Target, a tyrosine-specific protein phosphatase domain-containing protein from Azospirillaceae: MSHRISPSPYRPQPRGSLPITLGGYSYEVTGGPYRGIPDGFVGVKMAAEIDMPCTVDIPICDYGTPTATDLRRGLVSAINCIIDGKPVYVGCMAGIGRTGLFLAALAKVAGEADPVAYVRRYYYPGAVETRAQHEFVQTLPVGDIQQALARALWLRRWFGWCPLISKRLVVAGL

Starting binder, a 114-residue nanobody (VHH): DVQLQESGGGLVQAGGSLRLSCAASGSISDFKSMGWWRQAPGKEREFVARIFDDGKTFLADSVKGRFTISIDSAENTLALQMNRLKPEDTAVYYCFAQDESFYWGQGTQVTVSS

Computed backbone of the complex, before any changes:
């Protein structure tokens, strides 16, 4: 007796979308269950248990936290896609804990004083499910990313016309 | 469960204006936010504008100063006023709404001729 295992016929809806301001420029980053990623979106996958294609892979267990290095590397990759104007989707199993952690880290890069409160207000009220995830965001060092982002955006504003100047966000060791 | 229906799309010359509307089957005062995304031919979807239940609005830089997002509570509609339209504004415009879930409309075509 054989069963054909097919892809899920159900595609869950996005959980929400986070408005984010980076260097005075306005963006939106969508989040939710990773299986609900819309066609054409750059995928940031926060789920070791989901075997799907992604551009940025930060594999962690449900209710877990990543290493600071893995998260910071993922932030740099995702931000480069965001400032290039690409639609970005951050997902885990439910789009709440691990997705909320990433979105809160992104809000921290954007300069929000209380990144978790910002994500809970503008993305989803239940975002960032554990105290460990909350504390991870609070202690995550982002200053070097913020400085590199400011430089990248300044170059895009004033030297966007010049193909000889790289305008990518680059952080040493990431 | 929530139904969203866009209207007001069409063809307009560059420099012209259009007003998009989005009607919801439920009360729009129950949503945390509503907004608009668009997708041009051969391009990825892009954020246009969003309004939250506290009245805060966010607009994409490409439309700031030209587009205005608003809610008409009496008519139970979301509106997008689009002024000084450019050919690069040509796209399918999708209404969305959010409460605990995220809902999308079917989209309305906007075409801006030069």

Residues are numbered sequentially along each chain, not by an antibody convention. All structures and binding effects described here were predicted rather than measured.

The site on the target comprised a stretch from Q13 to T30, a helix bearing R121 and Y122 with the loop that follows it, and the outlying F41 and P87. The starting binder met the first two regions largely through CDR2, with CDR3 and framework residues alongside.

## Round 1: F52Y and K56F

The F52Y/K56F variant was predicted to perform far worse than the starting design. Binder F52 had packed against target P19 and Y122, and binder K56 against Y122. No reliable binding pose emerged. A hydroxyl may fit poorly in the largely nonpolar setting of position 52, but the two changes were not separated.

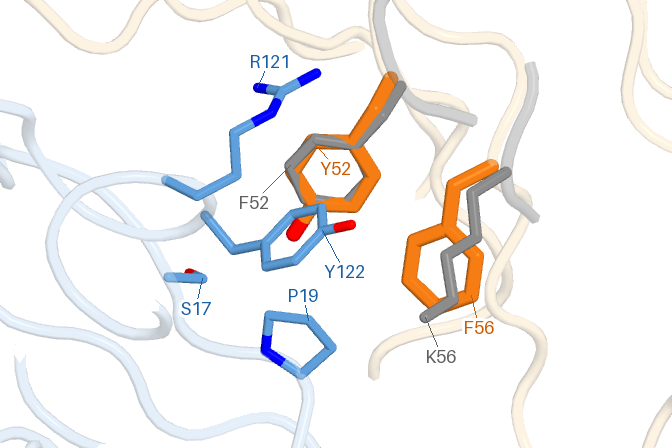
F52Y and K56F near target S17, P19, R121 and Y122, with old side chains in gray, new ones in orange and target residues in blue. Dashes in these pictures mark polar contacts in a single prediction; the discussion ignores those that don't recur across predictions.

## Round 2: F52I and F58K

The modelled effect of F52I with F58K on binding was strongly detrimental, and the variant could not be placed with confidence. Both binder phenylalanines had rested on target P19. Aromatic faces pack well against proline rings, an arrangement that a branched isoleucine and a charged lysine would be unlikely to reproduce.

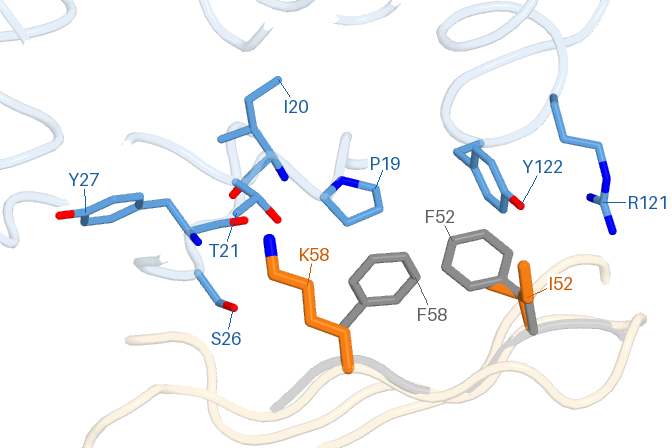
F52I and F58K, overlaid on the earlier pose, near target P19, R121 and Y122.

## Round 3: K32R and L59F

Modelling suggested that, upon K32R and L59F, the binder gained affinity, and this variant became the best design so far. Binder K32 had only grazed target P125, whereas R32 packed against it and hydrogen-bonded to the backbone of target R120 and R121. Arginine's several donors suit backbone carbonyls, which may have outweighed the nearby positive charge of R121. Binder position 59 made only marginal contact with target S26 before and after, and its share of the gain was not isolated.

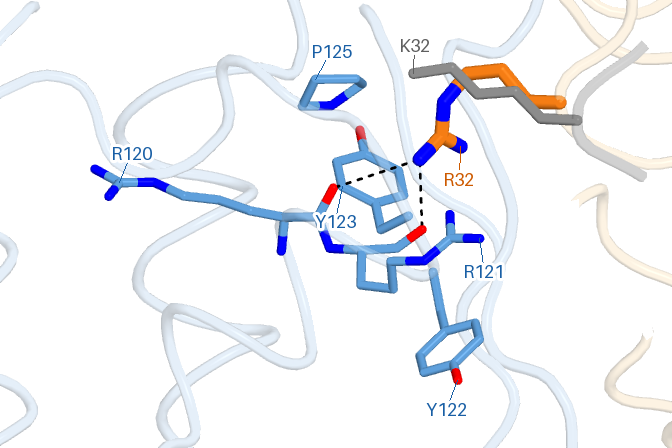
K32R near target R120, R121 and P125.

## Round 4: R50N and F58Y

Prediction placed R50N with F58Y far below the best design so far, with no dependable pose. Binder R50 had formed a salt bridge with target E28, packed on S17 and hydrogen-bonded to its backbone. The shorter, neutral asparagine could not supply that salt bridge, although the hydroxyl added at binder position 58, beside target P19, may also have mattered.

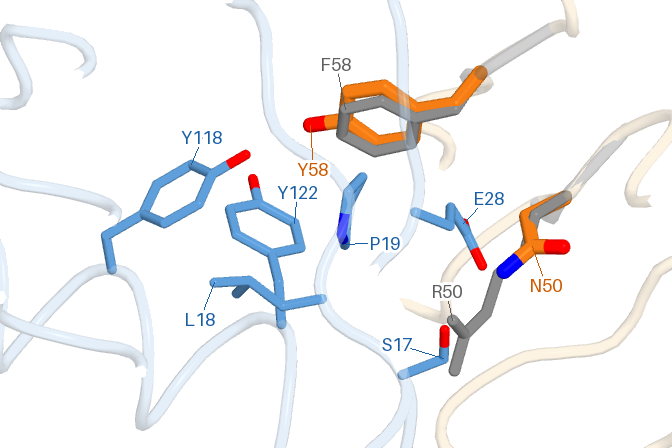
R50N and F58Y, overlaid on the earlier pose, near target S17, P19 and E28.

## Round 5: E100Y and F102L

The E100Y/F102L variant was predicted to outperform the best design so far, and replaced it. Binder E100 had lain at the fringe of target R15 and Y124; Y100 packed on Y124 and made a backbone hydrogen bond to R15. Binder F102 had packed on target G16 and S17, while L102 packed on P14 and G16 and formed a main-chain hydrogen bond with P14. Together the changes appeared to seat CDR3 more closely against the target.

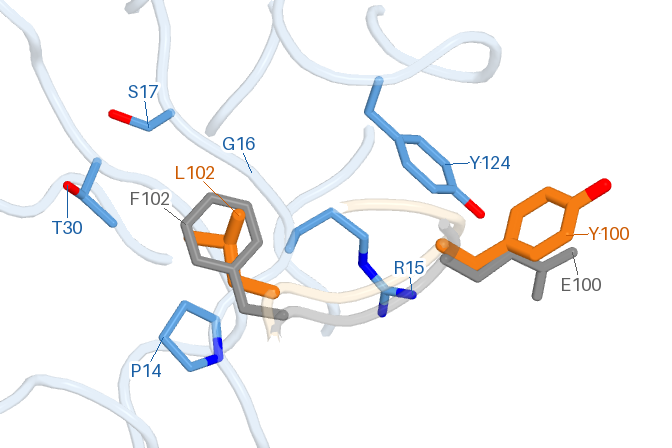
E100Y and F102L near target P14, R15, G16 and Y124.

## Round 6: F59V

The computed effect of F59V on binding was detrimental. Neither side chain did more than brush target S26, but binder D61 lost its packing on S26 and binder K64 lost its hydrogen bond to it. The larger residue may therefore have acted indirectly, by supporting the neighboring framework.

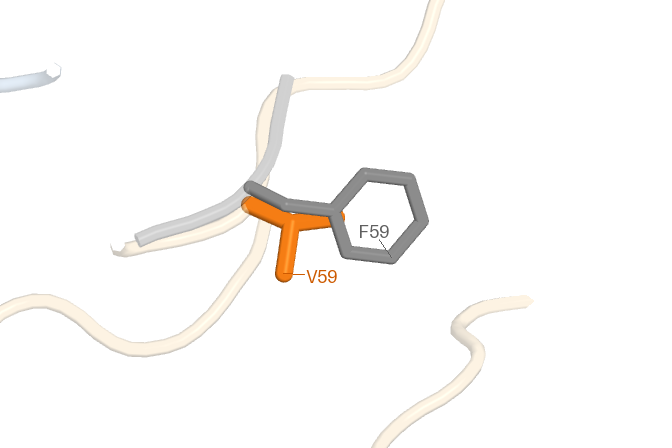
F59V, with no target residue close enough to be drawn.

## Round 7: R32Y and K56T

Upon R32Y and K56T, the binder lost much of its predicted affinity and had no well-defined pose. Tyrosine could not match the multiple donors that binder R32 had offered the backbone of target R120 and R121. Threonine also lacked the long aliphatic stem with which binder K56 could lie against target Y122. Either loss may have been responsible.

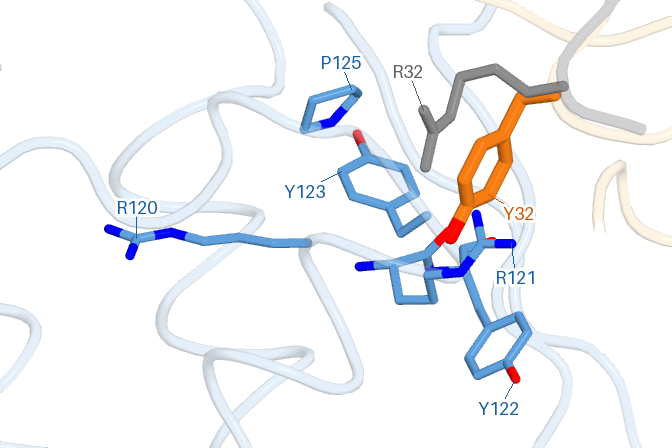
R32Y, overlaid on the earlier pose, near target R120, R121 and P125.

## Round 8: K56F and Q98D

K56F with Q98D ranked far below the best design so far in predicted binding. Binder F56 still packed on target Y122. Binder Q98, however, had hydrogen-bonded to the backbone of target R15 and Y123, and D98 only skimmed R15 and G16. The pose shifted, and binder R32 lost its contacts with target R121 and P125. Aspartate is shorter than glutamine and has no side-chain donor, a plausible cause, though K56F could not be excluded.

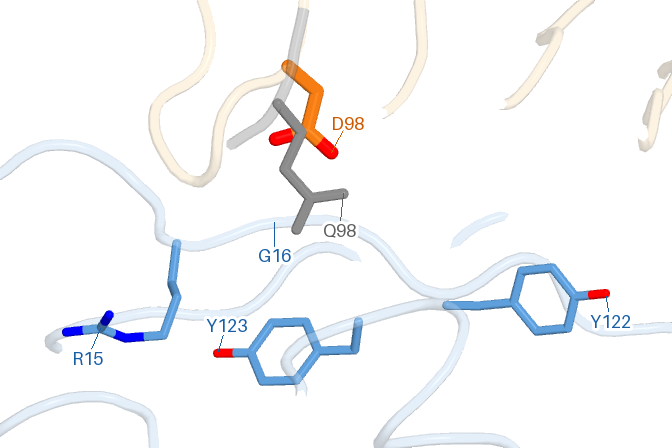
Q98D near target R15, G16 and Y123.

## Round 9: R32N and L102Y

The R32N/L102Y variant was expected to bind far more weakly than the best design so far. Binder N32 kept only a slight contact with target R121, giving up the backbone hydrogen bonds and the packing on P125. Binder Y102 preserved the leucine's contacts and added packing on target S17. Elsewhere, binder W37 gained packing on target E28, and binder R45 lost its packing on target F41. The contacts pointed to position 32 as the likelier cause.

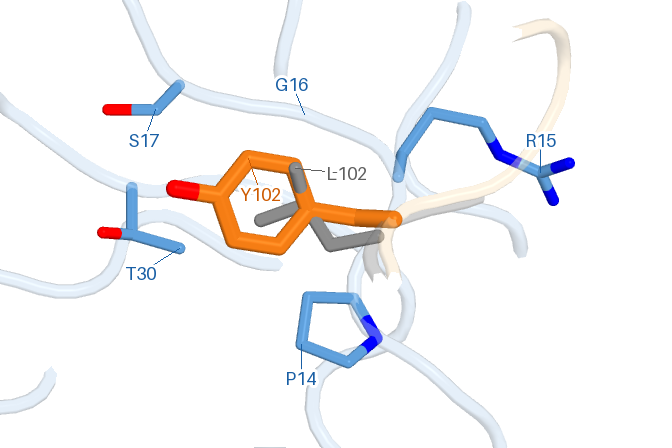
L102Y near target P14, G16 and S17.

## Round 10: D54S and F96M

The predicted effect of D54S with F96M was strongly unfavorable, leaving no credible pose. Binder D54 had packed on and formed a salt bridge with target R121, and had hydrogen-bonded to Y122; serine removed the complementary charge. Binder F96 had no stable target contact, but an effect on the shape of CDR3 remained possible.

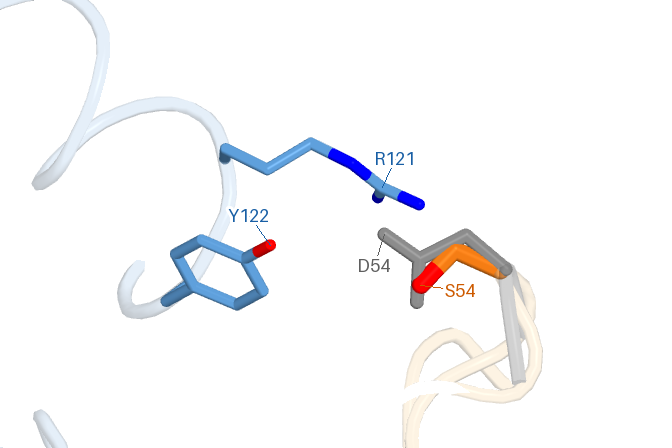
D54S, overlaid on the earlier pose, near target R121 and Y122.

## Round 11: S101L

Modelling indicated that, upon S101L, the binder suffered a large loss of affinity. Binder S101 had sat lightly against target Q13, P14 and R15. Leucine packed on Q13, but the pose moved, and binder D54, D61 and Y100 lost their packing on target R121, S26 and Y124, respectively. The bulkier side chain seemed to gain one local contact at the expense of the wider fit.

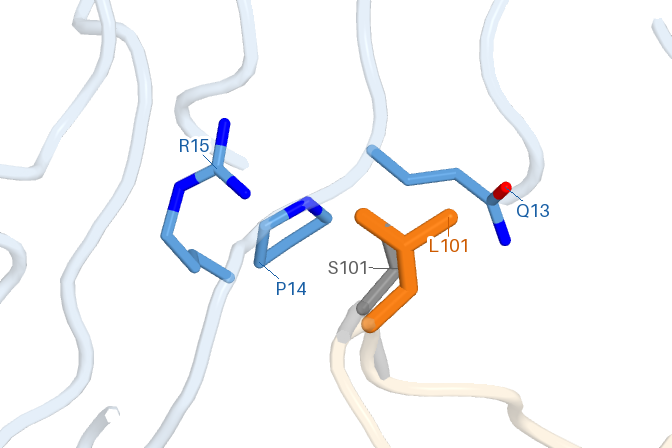
S101L near target Q13, P14 and R15.

## Round 12: R50Y and Q98L

Computation put R50Y with Q98L far below the best design so far, and the binding mode was uncertain. Tyrosine removed the charge with which binder R50 had paired with target E28. Leucine could not form the side-chain hydrogen bonds available to binder Q98 at the backbone of target R15 and Y123. Two polar anchors were thus removed at once.

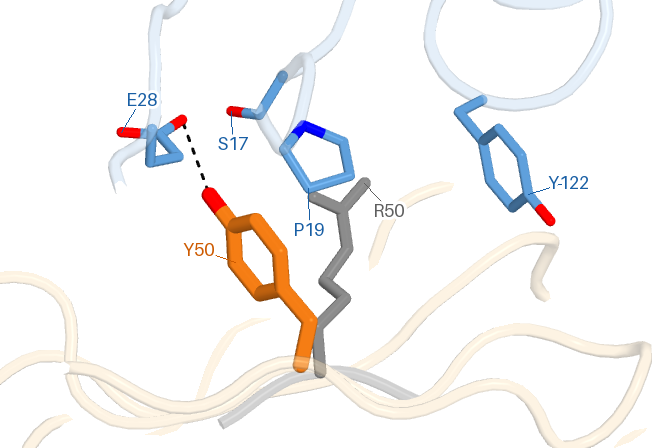
R50Y near target S17, P19, E28 and Y122.

## Round 13: R50S and F52T

The R50S/F52T variant was predicted to fare far worse than the best design so far and yielded no trustworthy pose. These small polar residues probably reached neither target E28, the partner of binder R50, nor the P19/Y122 surface covered by binder F52.

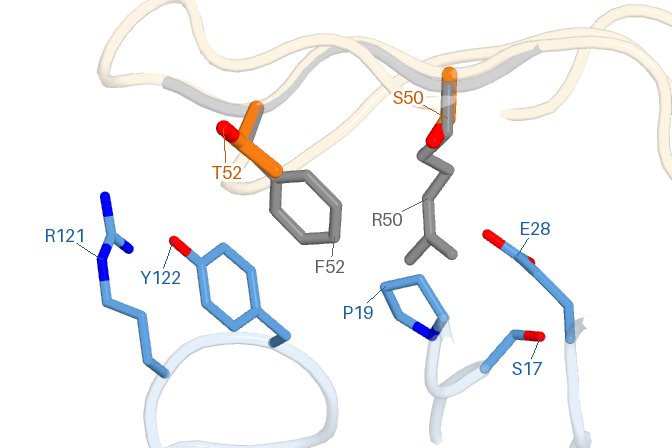
R50S and F52T, overlaid on the earlier pose, near target P19, E28 and Y122.

## Round 14: R50H and L102I

The modelled effect of R50H with L102I was severely detrimental, and no pose could be assigned reliably. Histidine, short and mostly neutral, was a poor substitute for binder R50 opposite target E28. The β-branch of binder I102 may also have disturbed the main-chain hydrogen bond to target P14.

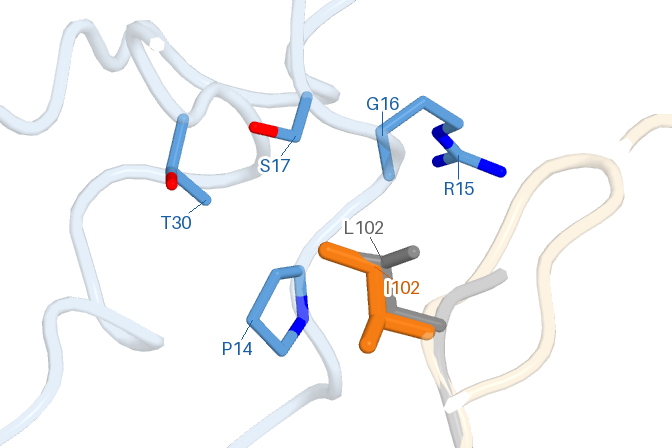
L102I, overlaid on the earlier pose, near target P14, G16 and S17.

## Round 15: D99S

Upon D99S, the binder was predicted to gain affinity, and the change was kept. Neither residue made a persistent target contact, and binder R45 lost its packing on target F41. The contacts did not explain the gain.

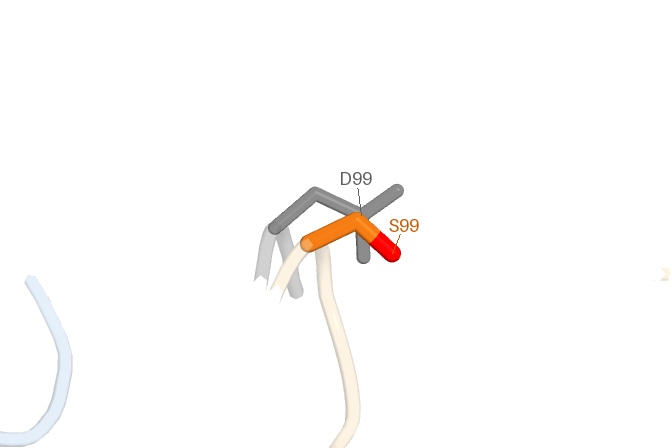
D99S, with no target residue close enough to be drawn.

## Final design

The best design overall carried K32R, L59F, D99S, E100Y and F102L, and was predicted to bind far better than the start, with a confidently modelled interface.

Final sequence: DVQLQESGGGLVQAGGSLRLSCAASGSISDFRSMGWWRQAPGKEREFVARIFDDGKTFFADSVKGRFTISIDSAENTLALQMNRLKPEDTAVYYCFAQSYSLYWGQGTQVTVSS

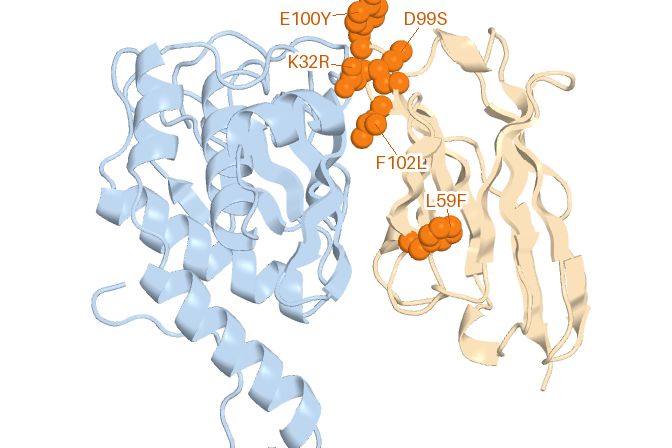
The final complex, with the target in pale blue, the binder in pale orange and side chains differing from the start as orange spheres.

The predictions favored a binder core with R50 opposite target E28 and S17, acidic D53 and D54 opposite target R121, and phenylalanines at 52 and 58 over target P19 and Y122, with binder K56 also against Y122. Long hydrogen-bond donors, binder R32 and Q98, suited the target backbone at R121 and at R15 and Y123, respectively. Binder D61 and K64 held target S26, apparently aided by a large residue at 59.

In CDR3, the predictions favored serine over aspartate at 99, a small residue at 101, and Y100 paired with L102. The leucine stayed against target P14 and G16, although the Y100 contacts were not evident in the final model.

The predictions argued against valine at 59, leucine at 101, and replacing R32, R50, F52, D54, F58 or Q98. Those six residues were replaced only alongside other changes, so their individual importance remains an inference.